# Shaping a helical minibinder against a DUF4143 domain

A surface that mixes hydrophobic side chains with exposed backbone asks a binder to cover the former while supplying hydrogen-bond partners for the latter. This was the problem posed by a DUF4143 domain-containing protein from Gammaproteobacteria, where a leucine-rich patch lay beside a long, partly charged loop. A 78-residue minibinder served as the starting point. Every structure and binding outcome described here was computed, and none was measured.

Target sequence: MIIQSEPAPLRLGRPSEEHMRLASLARLLGGYRYRYGSEVQLHDAMASVLESAGLTFERELRLDARNRVDFWLDGIVIEVKVGGSLSEALHQADRYVHLPMVTGVLLASTERWGDTSLRERPAWNGKPFQLVRLSRQAL

Starting binder: MSEEEREKEELYYRVSSLLLKLAANSSEDVALFTMYLPRKLVSGGEPITEEELEKLREKSKKHPDIVEGIIKNYRKYQ

Folding the sequences together gives this model.
């Protein structure tokens, strides 16, 4: 008699501080419903959330000639996507994860693909990466 | 953590990174399909099936090296 067994799921060790910071940031930003009528209003609302959480950040920071990020938190990039495609957002994140000053990337999207559940702590080029969906509050 | 567990964790992160790289270099419908595969790798998820791996090949003919890297690393410890 041949007994087939299911493969065991992988067990991950303890997450790094960088993974925990990114995951906490994603949970923070994903925990709100945003009232906005424009991209600028969404960015302002997100800035208010970060300020209320006591976080230090910069907006619209130019990292180099090619790269300007929506939010910068001591090495973490937050890129905000209002509409648009997953593939284009990932192409942009691919550039960021290869920059030496970047320690993590969060794609925050109004689109349904922002709900994609990745592994608890996915990595891209050795750096934490996460997606989060930004829910809209009806006007 | 044992050396074997560490090796499996590194393989898992390699698969995750290759899936992201593939999605970043693909059309929207391929990227969406590719990005939903890791749900099956996350805590308690079902394994990626052979049908899903073959579908990944079919959808991603422009990047056979990345696709075969994903499949090779995923199968190594499953």
């Amino acid at each position: 008699m041949i007994i087939q067994s299911e493969p065991a799921p992988l067990r991950l060790g303890r997450p790094s501080e960088e993974h925990m910071r990114l995951a906490s940031l994603a949970r923070l930003l994903g925990g709100y419903r945003y009232r906005y009528g424009s991209e600028v209003q969404l960015h302002d609302a997100m800035a208010s959330v970060l300020e209320s959480a006591g976080l230090t950040f910069e907006r619209e920071l130019r990292l180099d000639a090619r790269n300007r990020v929506d939010f910068w938190l001591d090495g973490i990039v937050i890129e905000v996507k209002v509409g648009g495609s997953l593939s284009e957002a990932l192409h942009q994140a691919d550039r960021y994860v290869h920059l030496p000053m970047v320690t993590g990337v969060l794609l925050a999207s109004t689109e349904r693909w922002g709900d994609t559940s990745l592994r608890e702590r996915p990595a891209w080029n050795g750096k934490p990466f996460q997606l989060v969906r930004l829910s809209r509050q009806a006007l | 953590m044992s050396e074997e567990e560490r090796e499996k964790e590194e393989l898992y992160y390699r698969v995750s990174s290759l899936l992201l790289k593939l999605a970043a270099n693909s059309s929207e419908d391929v990227a969406l399909f590719t990005m939903y595969l890791p749900r099956k790798l996350v805590s308690g998820g079902e394994p990626i099936t052979e049908e899903e791996l073959e579908k990944l090949r079919e959808k991603s003919k422009k990047h056979p090296d990345i696709v075969e890297g994903i499949i090779k690393n995923y199968r190594k410890y499953q």

The binder's first helix met the target's Leu10, Leu12, Arg121, Ala123 and Trp124. Its second ran from the target's Ser85–Leu90 segment to Ser117–Arg119 in the long loop. Each candidate carried one or more replacements in the binder and was compared with the incumbent, the best design up to that point.

## The two helical faces

The first candidate, p.Val42Thr, left predicted binding essentially unchanged. The binder's valine had rested against the target's Arg119, whereas threonine only grazed Glu120, and binder Lys8 and Tyr12 came away from target Leu10. The added hydroxyl found no steady partner, and the starting design remained the incumbent.

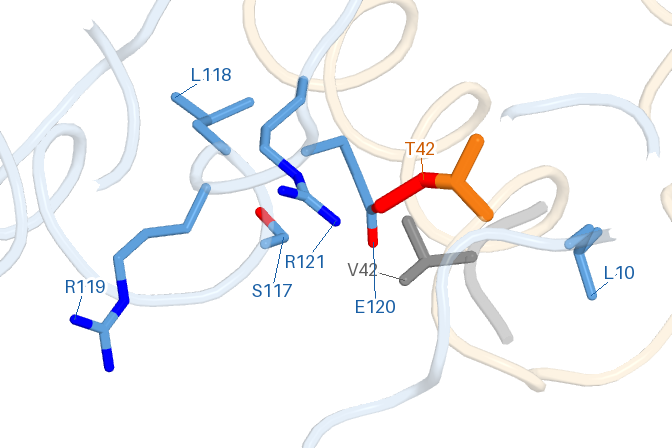
The site of p.Val42Thr beside target Ser117–Arg121, with Leu10 also drawn; close-ups show the old side chain in gray, the new in orange and target residues in blue. Throughout, dashed lines are the polar contacts of just the one model drawn; some don't hold up in repeat predictions, and the text doesn't count them.

With p.Lys8Trp + p.Val42Gln + p.Gln78Asp, the modelled interaction got weaker. Tryptophan extended the old lysine's contact with target Leu10 to Arg11 and Leu12, but glutamine merely skimmed the long loop and Asp78 made no lasting contact. Binder Glu4 took up packing on Leu10 as Tyr12 lost it. The broader aromatic contact apparently failed to offset the other changes.

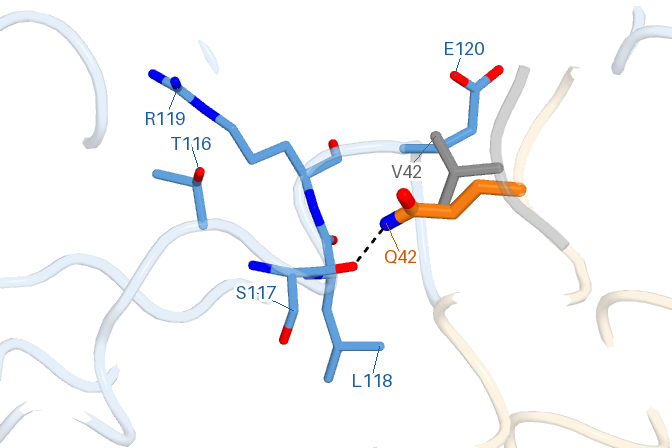
The p.Val42Gln replacement beside target Thr116–Glu120.

The replacement p.Glu28Pro was predicted to be severely damaging, and no reliable complex emerged. At the start of the binder's second helix, glutamate had packed against target Ser85 and Leu86 and hydrogen-bonded to the backbone of Leu86 and Ser87, as well as to the Ser87 side chain. A carboxylate suits exposed backbone amides, and proline offered no equivalent.

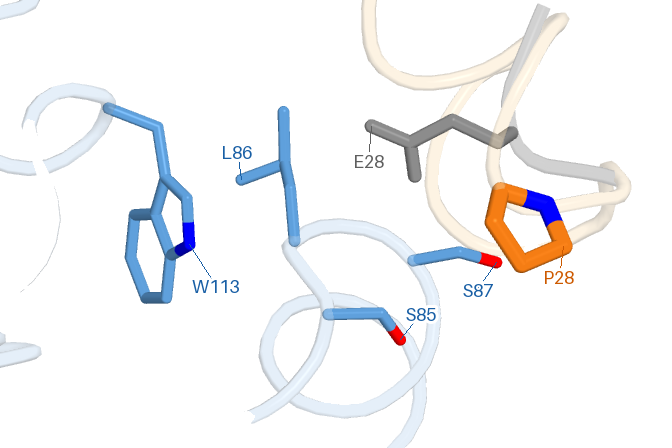
The p.Glu28Pro replacement with target Ser85, Leu86, Ser87 and Trp113.

The candidate p.Ser16Asp + p.Leu20Phe + p.Ala31Gln was predicted to bind far worse and could not be placed with confidence. Binder Leu20 had lain against target Trp124 and Phe129, Ala31 against Leu86 and Ser87, and Ser16 near Pro122 and Ala123. All three side chains grew, so crowding was plausible, although no single replacement could be blamed.

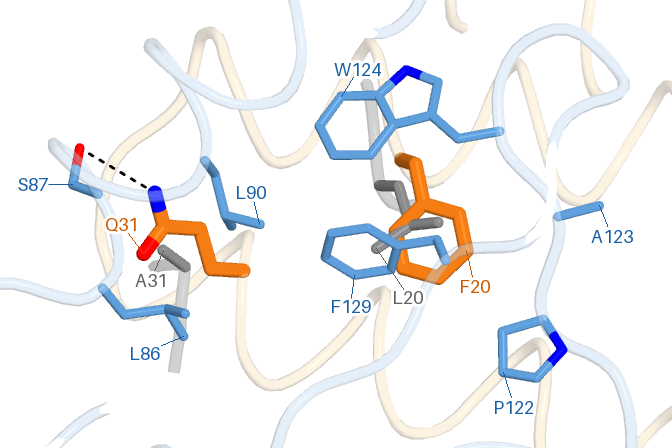
The p.Leu20Phe and p.Ala31Gln replacements among target Leu86, Ser87, Leu90, Pro122–Trp124 and Phe129.

Combining p.Glu9Met + p.Met35Ala + p.Tyr36Leu weakened predicted binding sharply, leaving the binding geometry uncertain. Binder Glu9 had formed a salt bridge with target Arg121 and a hydrogen bond to the Gly13 backbone, while Met35 had covered Leu86, Leu90 and Leu118. Tyr36 had made no steady contact. Losing a charge pair and hydrophobic bulk together probably explained the result.

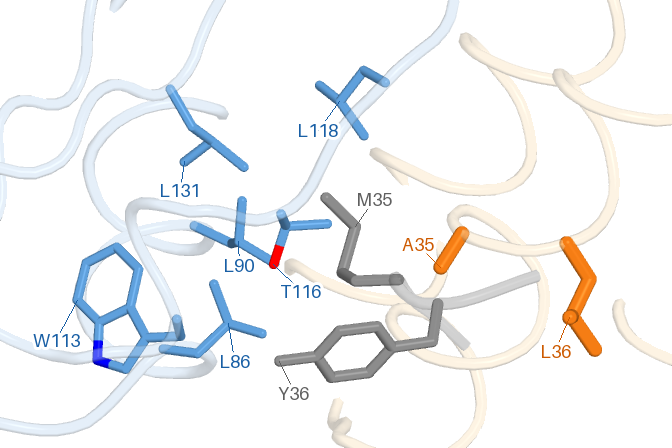
The p.Met35Ala and p.Tyr36Leu replacements, overlaid on the earlier pose, with target Leu86, Leu90, Trp113, Thr116, Leu118 and Leu131.

For p.Ser27Ala, the modelled interaction became much weaker, and no dependable pose was found. The contacts did not explain this, since the binder's serine had only brushed target Ser87. Serines just before a helix often cap it, so this one may have helped position the neighbouring Glu28.

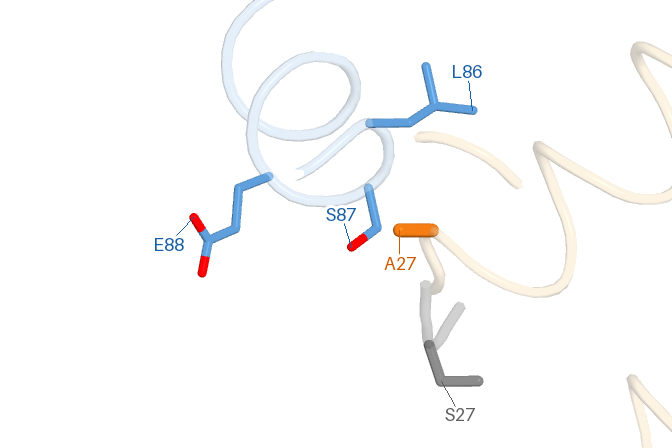
The p.Ser27Ala replacement, overlaid on the earlier pose, near target Leu86, Ser87 and Glu88.

## Along the second helix

The replacement p.Pro38Leu was predicted to strengthen binding greatly, and this candidate became the incumbent. Proline had packed on target Leu118, while leucine only lightly touched Pro122, so the gain seemed to lie elsewhere. Binder Ser16 and Ser17 now hydrogen-bonded to the backbone of target Ala123, and the backbone of binder Ala24 bonded to His91. Binder Tyr12, Met35 and Arg39 lost their packing on target Leu10, Leu118 and Ser117, respectively. Removing a proline from within the helix may have let both helices settle more favorably.

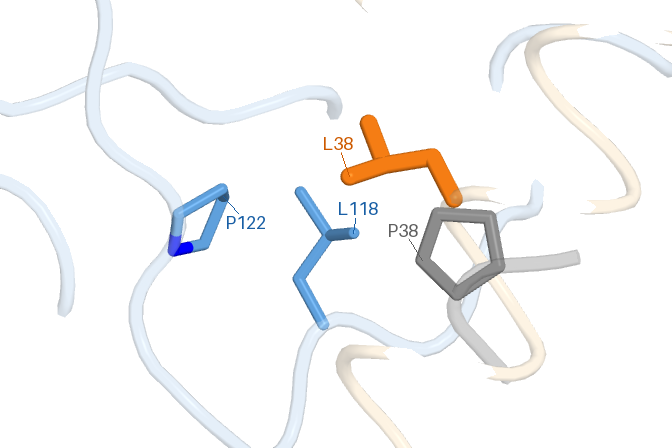
The p.Pro38Leu replacement with target Leu118 and Pro122.

On this new background, p.Glu28Ser was predicted to bind much worse. Serine barely reached target Ser85 and Ser87 and kept none of the glutamate's hydrogen bonds, while binder Arg39 lost contact with target Thr116. Polarity alone seemed insufficient without the carboxylate's reach and charge.

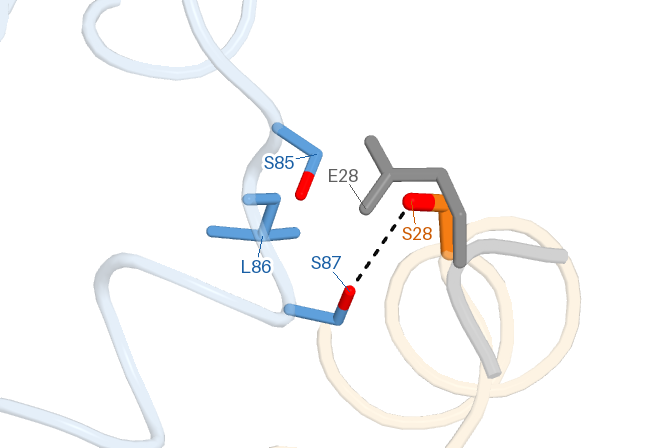
The p.Glu28Ser replacement facing target Ser85, Leu86 and Ser87.

The candidate p.Glu28Ile was also predicted to be highly damaging, and yielded no trustworthy complex. Isoleucine supplied bulk that might have packed on target Leu86, but no hydrogen-bond acceptor. Together with proline and serine, it suggested that the glutamate's polar network was what mattered here.

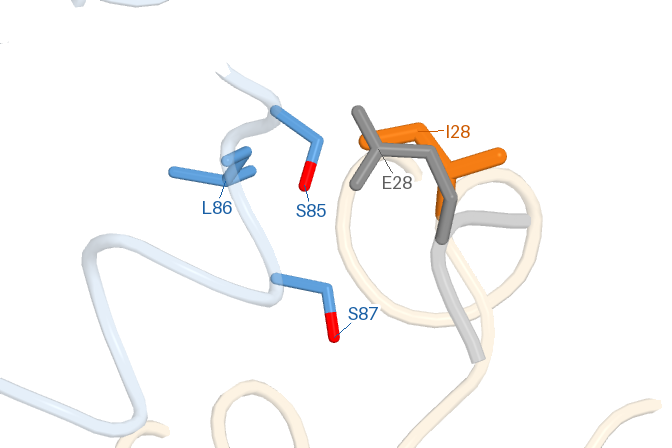
The p.Glu28Ile replacement beside target Ser85–Ser87.

## The first helix and the hydrophobic patch

Predicted binding fell steeply with p.Tyr13Phe + p.Leu38Phe + p.Ser43Leu, and the binder's placement became uncertain. Binder Tyr13 had hydrogen-bonded to target Arg121 and packed on Ala123, while Leu38 and Ser43 had grazed Pro122 and Arg119. Either the missing hydroxyl or the extra bulk beside the loop could have contributed.

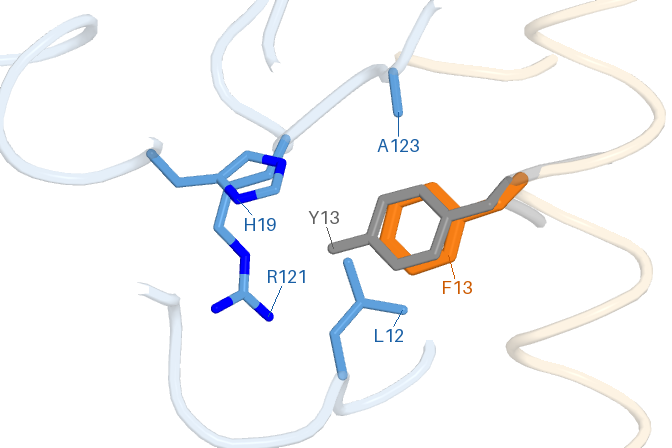
The p.Tyr13Phe replacement with target Leu12, His19, Arg121 and Ala123.

The candidate p.Leu20Met + p.Leu32Ile + p.Val42Gly was predicted to weaken binding. Methionine preserved the leucine's contacts with target Trp124 and Phe129, but isoleucine loosened the packing on Leu86. In the incumbent, binder Val42 lay against target Leu118, Glu120 and Pro122 and shared a backbone hydrogen bond with Glu120; glycine gave up nearly all of this. The backbone of binder Ser43 bonded to Glu120 instead, while Ser17 lost its bond to the target's Asn125 backbone. Reduced packing was a likely cause.

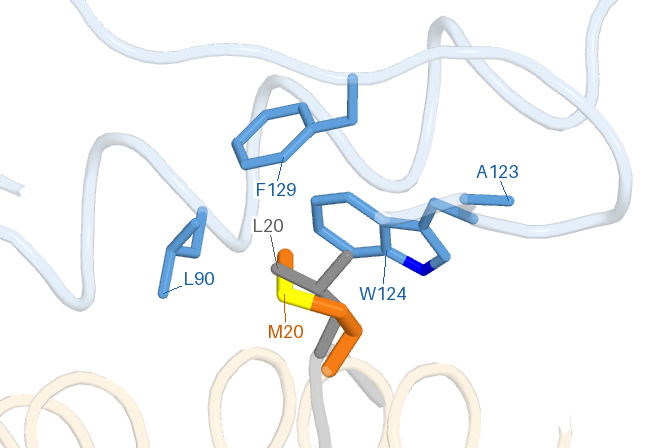
The p.Leu20Met replacement among target Leu90, Ala123, Trp124 and Phe129.

With p.Tyr13Phe + p.Ser43Met + p.Gly44His, the binder was again predicted to bind worse. Phenylalanine packed on target Leu12 and Ala123 but could not hydrogen-bond to Arg121, and binder Glu9 lost its salt bridge to that arginine. Met43 only brushed target Ser117, and His44 made no steady contact. Gains around target Leu10 and Gly13 apparently did not compensate for releasing Arg121.

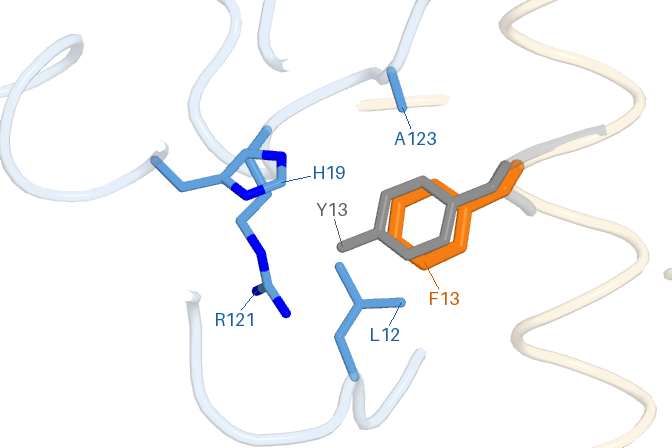
Target Leu12, His19, Arg121 and Ala123 around the p.Tyr13Phe replacement.

The combination p.Tyr13Lys + p.Ser16Met + p.Leu38Lys made the modelled interaction far weaker, and the binder shifted. Lys13 and Met16 held no steady contacts, while Lys38 only skimmed target Leu118 and Pro122. The binder's Glu9 salt bridge disappeared, along with the bonds from Ser16 and Ser17 to the target loop. Lysine may have been repelled by target Arg121, and methionine could not stand in for the serine hydroxyl.

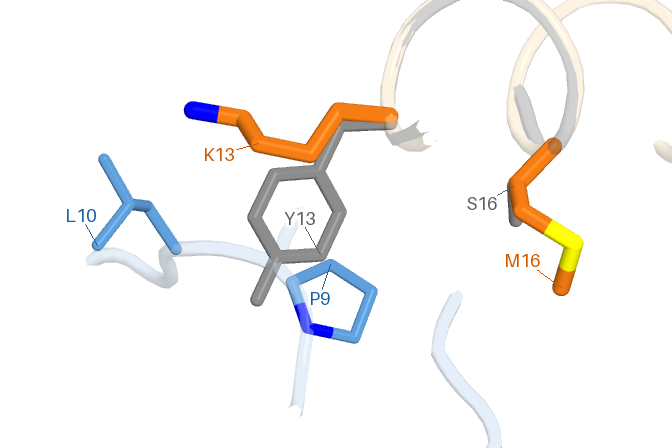
The p.Tyr13Lys and p.Ser16Met replacements, with the old binder overlaid on the new pose, and target Pro9 and Leu10.

On its own, p.Met35Phe was predicted to be damaging. The ring retained the methionine's contacts with target Leu86 and Leu90 and added Thr116 and Leu131, and binder Glu9 gained a bond to the target's Gly13 backbone. However, binder Ser17 lost its backbone bond to target Ala123, and Val42 left Pro122. The rigid ring may have filled the patch at the expense of the fit along the loop.

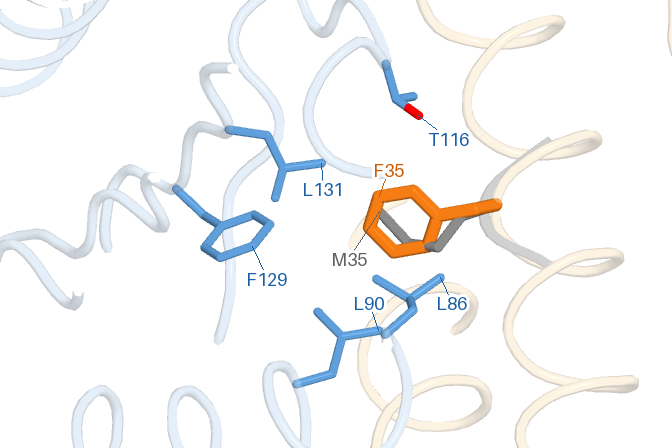
The p.Met35Phe replacement among target Leu86, Leu90, Thr116, Phe129 and Leu131.

## The loop edge and the flanks of the patch

Tried now on the Leu38 background, p.Val42Thr was predicted to be advantageous, and it was carried forward. Threonine kept the valine's packing on target Leu118, Glu120 and Pro122 and its backbone bond with Glu120, while adding a hydrogen bond to the Arg119 backbone. The same replacement had made no difference in the starting design. Presumably p.Pro38Leu had brought this position close enough to the loop for the hydroxyl to find a partner.

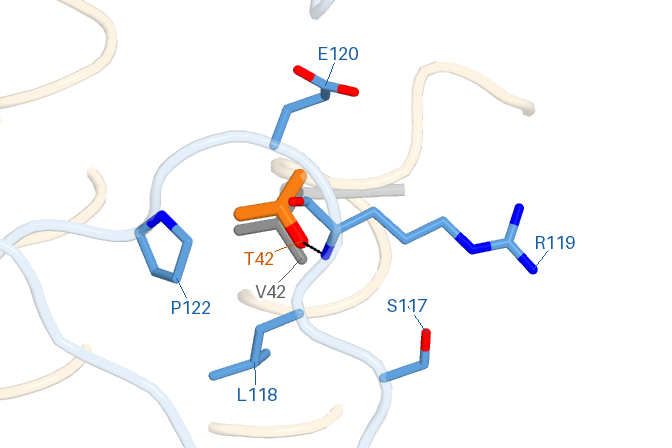
The p.Val42Thr replacement with target Ser117–Glu120 and Pro122.

The modelled interaction got stronger with p.Lys21Thr + p.Arg39Ala + p.Gly45Glu, which became the incumbent. Threonine hydrogen-bonded to target Trp124, which lysine had barely touched, and glutamate formed a salt bridge with Arg119 where glycine had made no contact. Alanine traded the arginine's packing on target Ser117 for glancing contacts, while binder Met35 and Thr42 gained packing on Leu118 and Arg119, respectively. A less positive binder may have suited this arginine-bearing loop, but the three contributions were not separated.

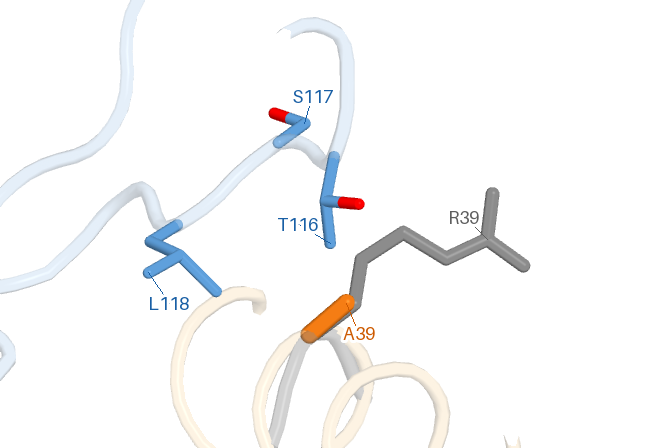
The p.Arg39Ala replacement beside target Thr116, Ser117 and Leu118.

The replacement p.Ala31Asp was predicted to weaken binding drastically. Alanine had fitted against target Leu86 and Ser87, whereas aspartate made no steady contact and the binder moved. Binder Glu9, Ser17 and Ala24 lost contacts with target Gly13, Trp124 and His91, respectively. The position probably had little room for a larger polar group, consistent with the earlier candidate containing Gln31.

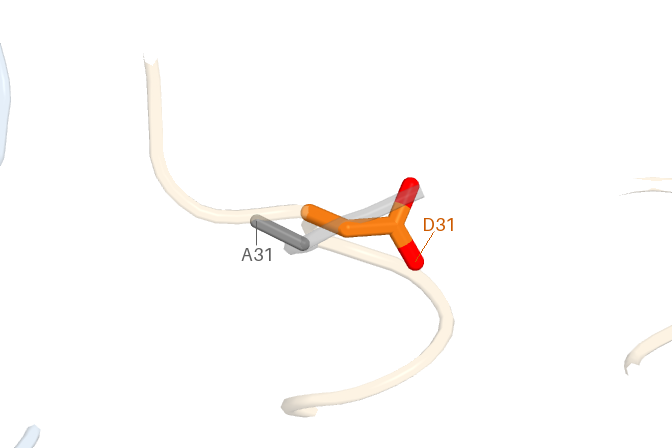
The p.Ala31Asp replacement, with the old binder overlaid on the new pose and no target residue close enough to be drawn.

## The assembled interface

The best design overall carried p.Lys21Thr + p.Pro38Leu + p.Arg39Ala + p.Val42Thr + p.Gly45Glu. It was predicted to bind far better than the starting design, with a confidently modelled interface.

Final binder: MSEEEREKEELYYRVSSLLLTLAANSSEDVALFTMYLLAKLTSGEEPITEEELEKLREKSKKHPDIVEGIIKNYRKYQ

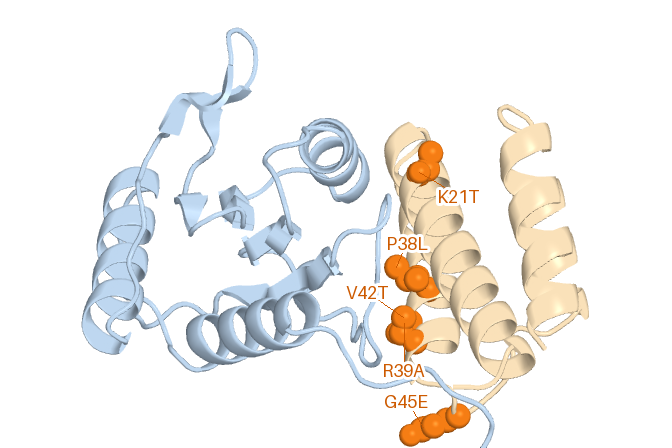
The whole final complex, with the target in pale blue, the binder in pale orange and side chains that differ from the start as orange spheres.

The predictions favored a binder with Glu28 bonded to target Leu86 and Ser87, Ser27 preceding it, and a small Ala31 nearby. Over the hydrophobic patch, they favored aliphatic side chains at binder positions 20, 32 and 35, with flexible methionine preferred to phenylalanine at 35, and leucine preferred to proline at 38.

Along the target's long loop, the favored design used the small polar residues Ser16, Ser17, Thr21 and Thr42 for hydrogen bonding, retained Tyr13 against target Ala123, and paired Glu9 and Glu45 with target Arg121 and Arg119. Support for several of these choices came only from combined replacements. The clearest changes to avoid were removing the carboxylate at binder position 28 or the hydroxyl at 27, placing aspartate at 31, and adding hydrophobic bulk at the cost of the loop's backbone hydrogen bonds.